# Substitutions in an antibody Fv against a DUF4160 protein

The starting design is an antibody Fv modelled against a DUF4160 domain-containing protein from Cytophagaceae.

Target: MPTIFRKQGWRVFFYSNEGNEQMHIHAIKGETEVKYWISQKLNMISYANSFNLKPMQQREIEELLIEQLPRIIKTWNNYFNFYQ

Starting design: VH: EVQLVESGAEVKKPGASVKVSCKASGYISKNSAAHWVRQAPGQRLEWMGWILDRSEYKKYSQKFQDRVTITRDTSASTAYMELSSLRSEDTAIYYCARVQPPPKKRGGGDNMSGEIYWGQGTLVTVSS VL: QSALTQPASVSGSPGQSITISCTGTSSDVGSSSYVSWFQQHPGKAPKLMLYDNSFRLSGVSSRFSGSKSGNTASLTISGLQAEDEADYYCSSFVSNLGYVFGGGTKLTVL

This is the structural model for those sequences.
Amino acid sequence: MPTIFRKQGWRVFFYSNEGNEQMHIHAIKGETEVKYWISQKLNMISYANSFNLKPMQQREIEELLIEQLPRIIKTWNNYFNFYQ
Amino acid sequence: EVQLVESGAEVKKPGASVKVSCKASGYISKNSAAHWVRQAPGQRLEWMGWILDRSEYKKYSQKFQDRVTITRDTSASTAYMELSSLRSEDTAIYYCARVQPPPKKRGGGDNMSGEIYWGQGTLVTVSS
Amino acid sequence: QSALTQPASVSGSPGQSITISCTGTSSDVGSSSYVSWFQQHPGKAPKLMLYDNSFRLSGVSSRFSGSKSGNTASLTISGLQAEDEADYYCSSFVSNLGYVFGGGTKLTVL
């Protein structure tokens, strides 16, 4: 489970066996889990599903994902495409 | 399919405010985002900001952050952009654009391309 | 606000190839951010042509291609046609700033 970054108590990562899926991330903070699809085409995030996600936490994680979007895209592509 | 219709052209005096609406017809995903982009005559496109429909998270361009407010009404499928303290250099065409996943999924992982829709543009003229 | 640098204009004859450059910095074009290209005909909204530096949208001619090296992205149009005459904008998403556009390039087909 490669970690992309940790910030504000969130761990943002992806599973190493999901490279054939549409680009996405998982984020965890305590008992909260959330998944977002990532659109490289439009540089946007799309909510997929969650467990125990509160509205304030959703704003917090979306802001983090948007701010780190270039890093997310690069980390995913480097890992699955082996670009270095 | 999805069509975005912006409110009509406006003429304003310096110091006034303008609020442009952008109403969508057809399917709008809860994961939709509305962007606002303007273009003054003979000038480049300028991104003003965006709003995410689901969380109402907003991001504004630093140039406009003191004067722009972007809002949405999901029950009316409408996004709004309000620009205050208008100046003559704010004379421009104001475009809305929506980006979203395609309507309904058919096996998941093929939505990386997303969909983008543009309004027709709203001319705002600021003159004394 | 930073802008991406494009030539103000380029021109070419039908059938020729032309290239439009888009130069930024290590914090935008040179970073992991990907560049998009928009075409805009007079009086119309911009149209997204390419994303992720080189990926064409469905319905966009293969005559349009893109690349990126260092802090410079490039749009190449081969087999130039009269309908390619338009303004072309590059854009990049920059962390903490949002989207930035280039100044635009007017392509004239002679």

All structures and outcomes here are computational predictions, not measurements. Binder residues carry H: (heavy chain) or L: (light chain) and are numbered sequentially, not by an antibody scheme. Target residues have no prefix.

CDR-H3 lies against the target's K41–L42 loop and neighbouring strand residues, while CDR-H1 reaches S46 and Y47. CDR-H2 meets the helical residues R59, E62, E63 and I66. The light chain covers Q40, K41, N43 and the helical surface from I66 to N77.

Each design is compared with the parent, the best design so far. Substitutions carry forward only when their design becomes the parent.

## Design 1: H:N31Y and H:E115S

H:N31Y with H:E115S gives a worse predicted binder. In CDR-H1, H:N31 hydrogen-bonds to S46 and the Y47 backbone, a role that bulky tyrosine may fill poorly. H:E115, in CDR-H3, only grazes L42. The variant cannot be placed reliably, so its contacts are unknown.

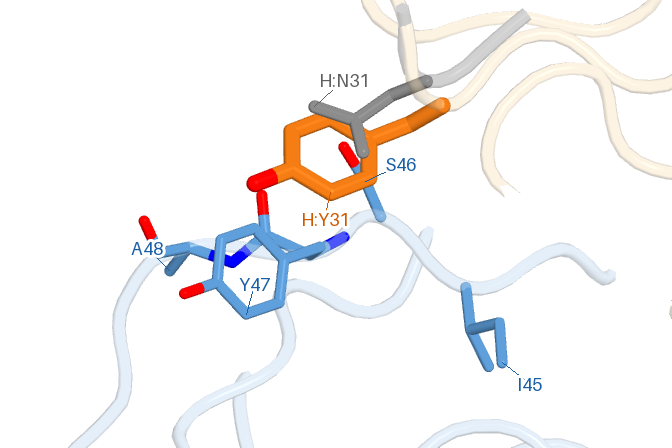
H:N31Y, overlaid on the parent's pose near S46 and Y47, with the old side chain gray, the new one orange and target residues blue. Each close-up shows one of several predicted models, with close polar atoms joined by dashes; the text counts only contacts that most of the models share.

## Design 2: H:S55G and L:F93V

Against the target, the H:S55G, L:F93V form is predicted to perform worse than the parent. Glycine lacks the hydroxyl that H:S55, in CDR-H2, offers E62. Valine has less reach than L:F93, the CDR-L3 ring resting against N43, I66 and P70. Either loss could matter, but the pose is too uncertain to tell.

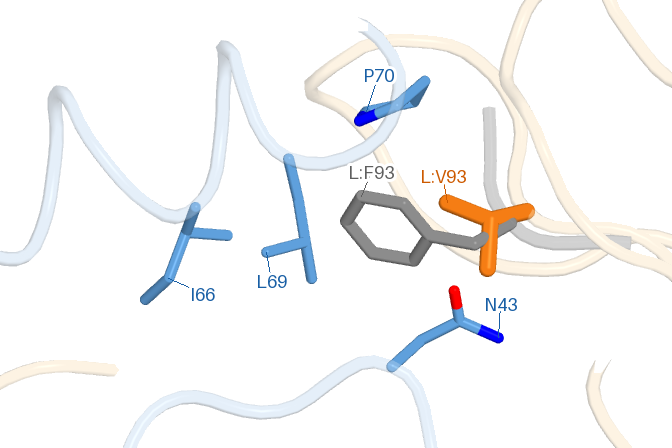
L:F93V, overlaid on the parent's pose beside N43, I66, L69 and P70.

## Design 3: H:S55E and L:F93S

With H:S55E and L:F93S, the binder is expected to bind less tightly. Again no dependable pose emerges. Glutamate could bring negative charge near E62, while serine gives up the ring's hydrophobic cover of I66 and P70.

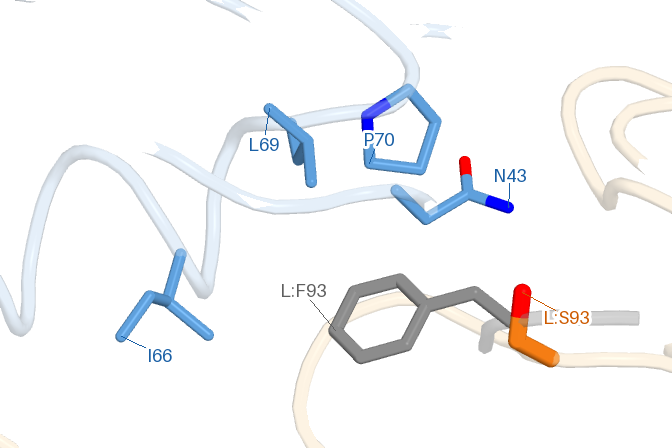
L:F93S, overlaid on the parent's pose beside N43, I66, L69 and P70.

## Design 4: H:G114D and H:I116L

The predicted effect of H:G114D and H:I116L on binding is strongly positive, and this design becomes the parent. Both sit in CDR-H3. H:G114's backbone hydrogen bond to K41 goes, and the aspartate finds no consistent partner in this model. Leucine meets L42, as isoleucine did.

The pose shifts, bringing H:H35 and H:W50 against M44 and moving H:Y57 from I66 to E62. The gain may come from this reseating, since local contacts do not explain it.

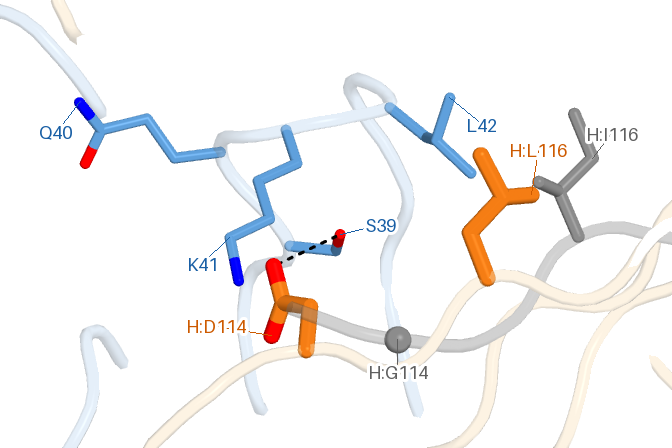
H:G114D and H:I116L beside S39, Q40, K41 and L42.

## Design 5: H:A33G and H:V99W

H:A33G with H:V99W gives a better predicted binder and the new parent. In CDR-H3, H:V99 touches only L42, whereas tryptophan's broad ring also covers W37, I38, S39 and S46. H:33, in CDR-H1, just brushes M44 before and after, and H:H35 gains a hydrogen bond to the L42 backbone. Burying more strand surface probably helps, perhaps with glycine making room.

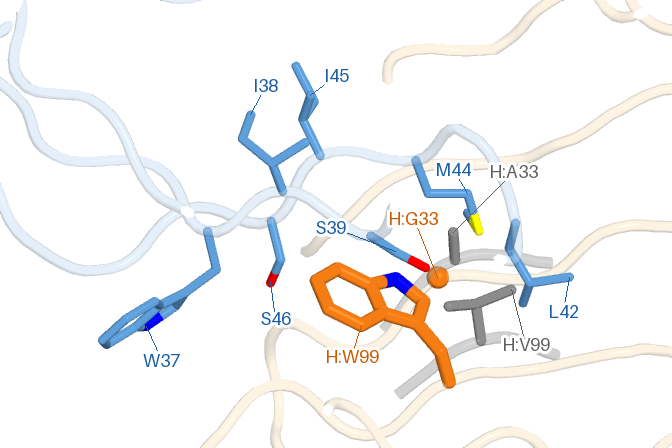
H:V99W and H:A33G beside W37, I38, S39, L42, M44 and S46.

## Design 6: L:Y34H and L:L97G

The L:Y34H, L:L97G form is predicted to outperform the parent, and replaces it. In CDR-L1, histidine keeps tyrosine's contact with P70 and I73 but loses its hydrogen bond to the P70 backbone. L:L97, in CDR-L3, has no lasting contact, and glycine only skims I66. Elsewhere, L:D52 gains a hydrogen bond to Y83 and H:D114 settles against K41, so smaller side chains may help indirectly.

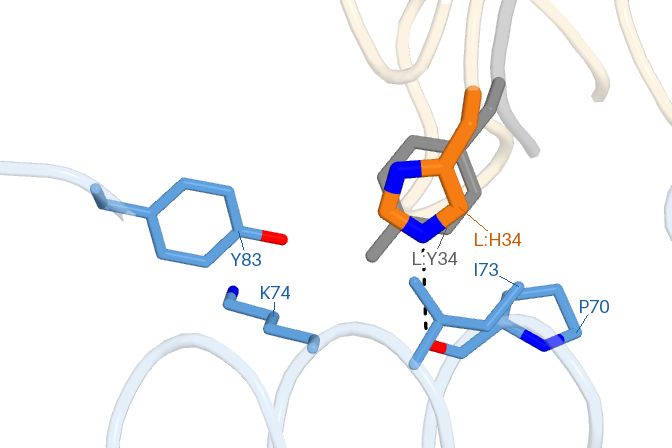
L:Y34H beside P70, I73, K74 and Y83.

## Design 7: H:W99V and H:D114T

With H:W99V and H:D114T, the binder is expected to bind far less tightly. Valine shrinks tryptophan's footprint back to L42. In this parent H:D114 forms a salt bridge with K41, while neutral threonine keeps only the backbone hydrogen bond. The pose shifts, and H:N31 lets go of S46 and Y47. Ring and charge both look useful, though their shares cannot be separated.

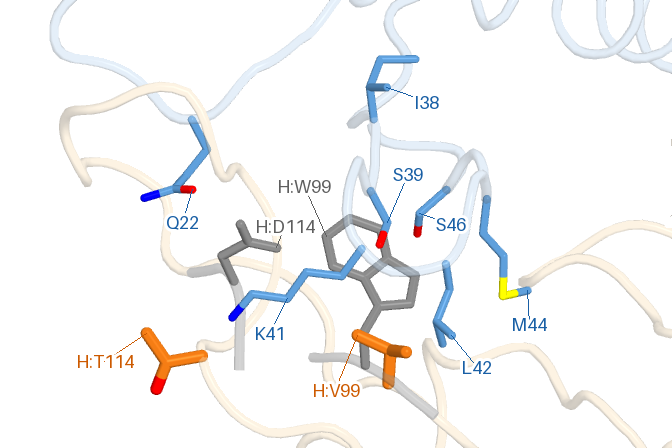
H:W99V and H:D114T near Q22, S39, K41, L42 and S46.

## Design 8: H:L52G and H:L116V

The predicted effect of H:L52G and H:L116V is negative. In CDR-H2, H:L52 leans on I45, while glycine merely grazes M44. Valine at H:116 still meets L42 and adds K41. H:Y57 and H:W99 move onto I45, but H:S55 loses its bond to E62, suggesting that the rearrangement does not repay the lost hydrophobic bulk.

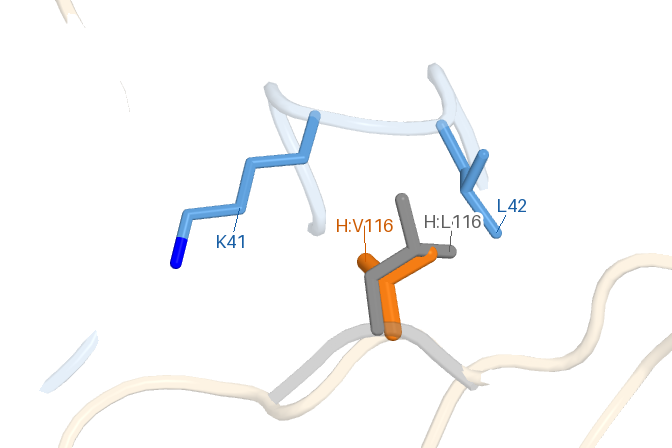
H:L116V beside K41 and L42.

## Design 9: L:F55Y and L:Y99I

L:F55Y with L:Y99I gives a worse predicted binder. In CDR-L2, L:F55 nestles against N77, F82 and Y83, and tyrosine trades this packing for a hydrogen bond to N81. In CDR-L3, L:Y99 hydrogen-bonds to N43 and the backbone of L42 and N43, whereas nonpolar isoleucine holds no steady contact. L:D52 also loses Y83. A hydroxyl seems better placed at L:99 than at L:55.

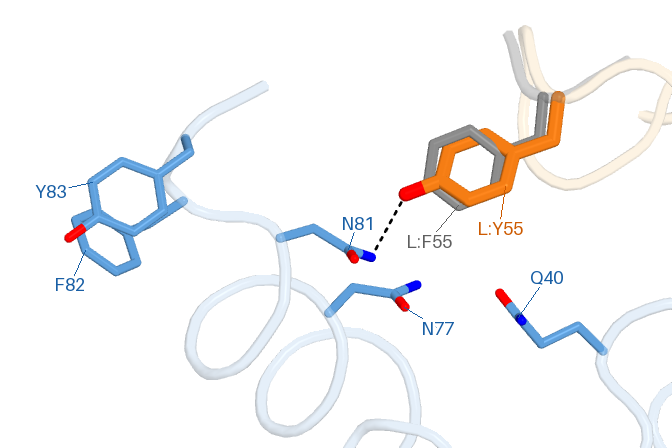
L:F55Y near N77, N81, F82 and Y83.

## Design 10: H:P102L and L:S95G

The H:P102L, L:S95G form is predicted to perform worse than the parent. H:P102, in CDR-H3, sits against Q22 and W37, but leucine hardly reaches Q22. L:95, in CDR-L3, has no stable contact either way. Other CDR-H3 contacts with E21 and Q22 disappear, so proline's rigidity may hold this long loop in shape.

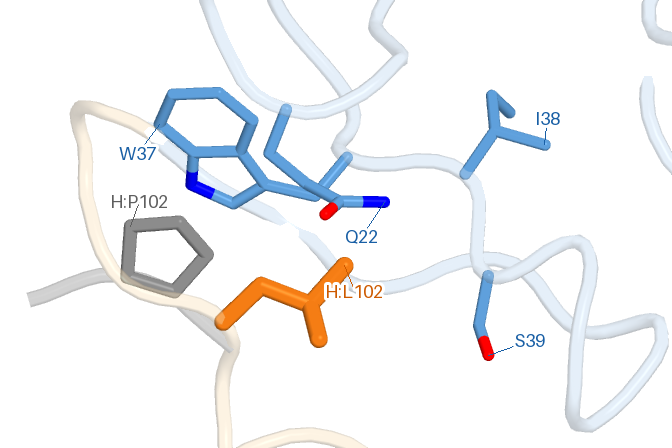
H:P102L near Q22, W37, I38 and S39.

## Design 11: H:S55D and L:S33K

With H:S55D and L:S33K, the binder is expected to bind far less tightly. Aspartate touches Q58 but replaces serine's hydrogen bond to E62 with a nearby like charge, a plausible source of repulsion. In CDR-L1, lysine makes fuller contact with P70 than serine did. CDR-H3 also loses bonds to Q22 and K41.

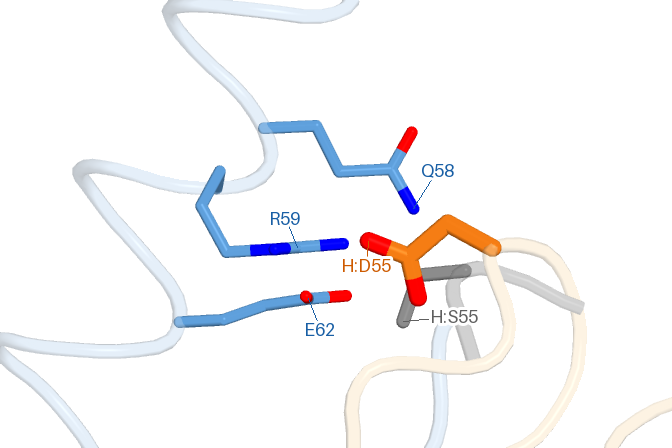
H:S55D beside Q58, R59 and E62.

## Design 12: H:N31D and H:N111P

The predicted effect of H:N31D and H:N111P is negative. Aspartate keeps contact with S46 and Y47 but loses the hydrogen bond to Y47's backbone, perhaps because it lacks asparagine's donor group. In CDR-H3, H:N111 pairs backbone to backbone with Q22. Proline, which has no backbone NH, loses this bond and touches F82 instead.

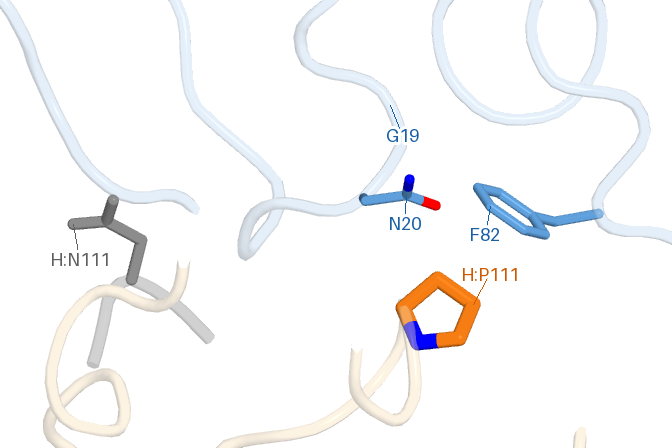
H:N111P near G19, N20 and F82, with the parent overlaid on the new pose.

## Design 13: H:R98I and H:N111D

H:R98I with H:N111D gives a much worse predicted binder. Aspartate also loses the backbone bond to Q22, and H:W99 slips off that residue. H:98 only brushes L42 either way. These contacts hardly explain so large a drop; removing a charge at the base of CDR-H3 may alter the loop's shape.

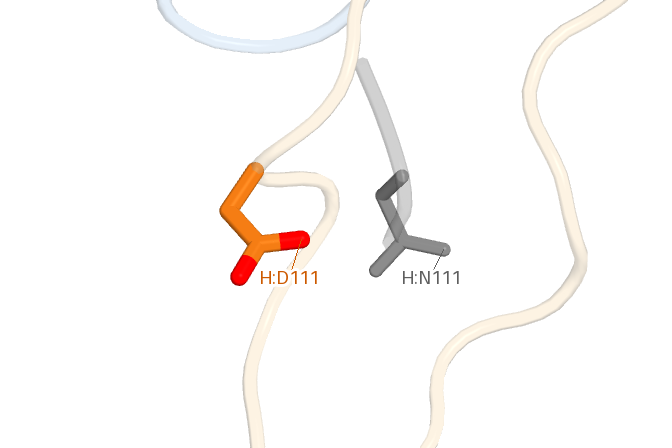
H:N111D, with the parent overlaid on the new pose and no target residue close enough to draw.

## Design 14: H:S55L and H:L116K

The H:S55L, H:L116K form is predicted to perform far worse than the parent. Leucine reaches P55 and Q58 but cannot hydrogen-bond to E62, and nearby H:Y57 loses R59 and E62. Lysine still touches L42, but its charge may sit poorly beside that hydrophobic residue and K41.

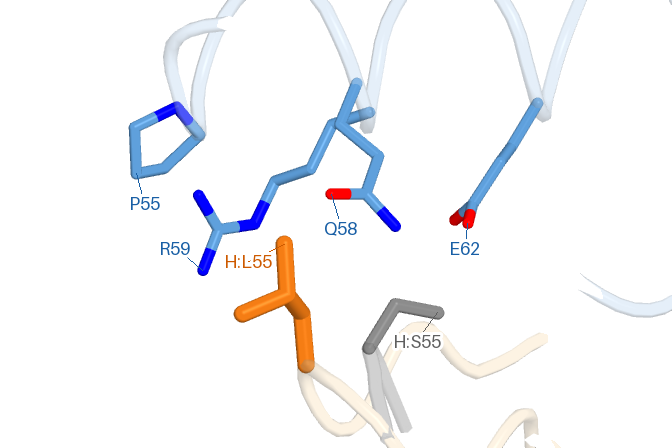
H:S55L beside P55, Q58, R59 and E62.

## Design 15: H:G33P and L:S32G

With H:G33P and L:S32G, the binder is expected to bind about as tightly, and the parent stays. Proline makes firmer contact with M44 and adds S46, but H:H35 loses M44 and its bond to the L42 backbone. The changes may cancel. L:32, in CDR-L1, skims P70 in both forms.

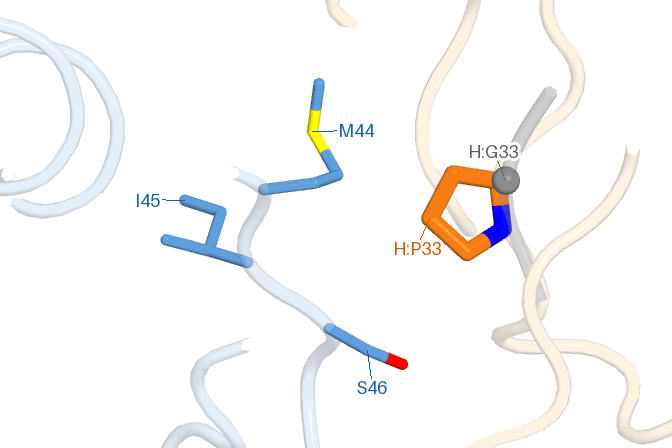
H:G33P beside M44, I45 and S46.

## Design 16: H:S32T and L:Y51S

The predicted effect of H:S32T and L:Y51S is strongly negative. Framework residue L:Y51 lies against Q40 and K41; serine hydrogen-bonds to the K41 backbone but gives up Q40. In CDR-H1, threonine loses serine's faint contact with S46. The pose shifts, parting H:N31 from S46 and H:H35 from L42, so the ring may help seat the whole Fv.

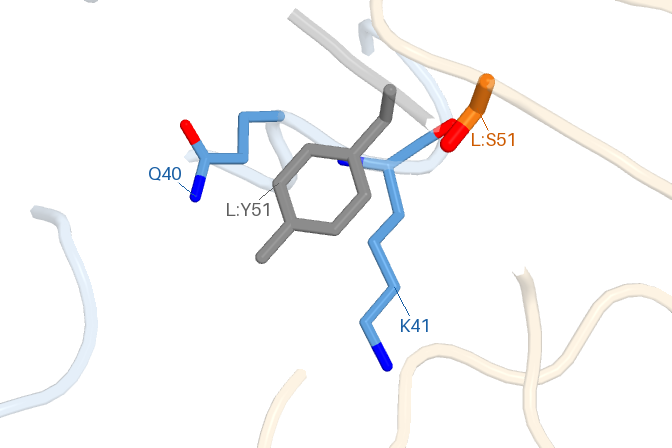
L:Y51S beside Q40 and K41.

## What the predictions favor

Design 6 is the best overall, with a confidently modelled interface and far better predicted binding than the start. It carries H:A33G, H:V99W, H:G114D, H:I116L, L:Y34H and L:L97G.

Final design: VH: EVQLVESGAEVKKPGASVKVSCKASGYISKNSGAHWVRQAPGQRLEWMGWILDRSEYKKYSQKFQDRVTITRDTSASTAYMELSSLRSEDTAIYYCARWQPPPKKRGGGDNMSDELYWGQGTLVTVSS VL: QSALTQPASVSGSPGQSITISCTGTSSDVGSSSHVSWFQQHPGKAPKLMLYDNSFRLSGVSSRFSGSKSGNTASLTISGLQAEDEADYYCSSFVSNGGYVFGGGTKLTVL

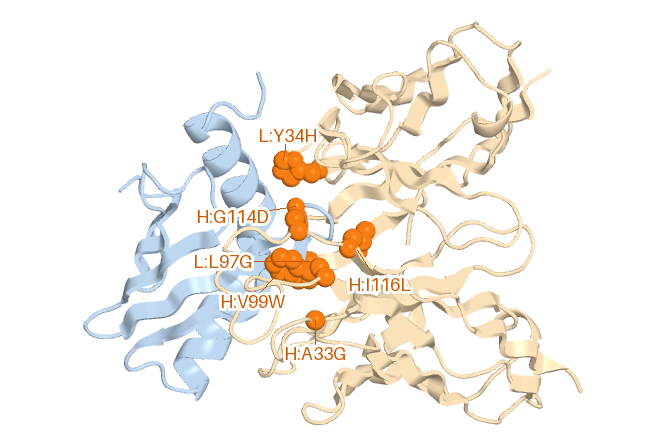
The final complex, with the target pale blue, the binder pale orange and side chains that differ from the start as orange spheres.

Because substitutions come in pairs, preferences at single positions are inferences. The predictions favor surrounding the Q40–N43 stretch: aspartate at H:114 for K41, leucine at H:116 for L42, tyrosine at L:51 against Q40 and K41, and hydrogen bonds from H:H35 and L:Y99. Alongside, the strand surface suits a large aromatic at H:99 and leucine at H:52, while H:N31 bonds to S46 and Y47. H:P102 and H:N111 appear to keep CDR-H3 against Q22.

Toward the helices, the models favor a small hydroxyl at H:55 for E62, phenylalanine at L:93 and histidine at L:34 around P70, and phenylalanine at L:55 against F82 and Y83. They disfavor acidic or bulky residues at H:55, positive charge at H:116, shrinking the aromatics at H:99, L:51 and L:93, and replacing H:R98, despite its slight contact with the target.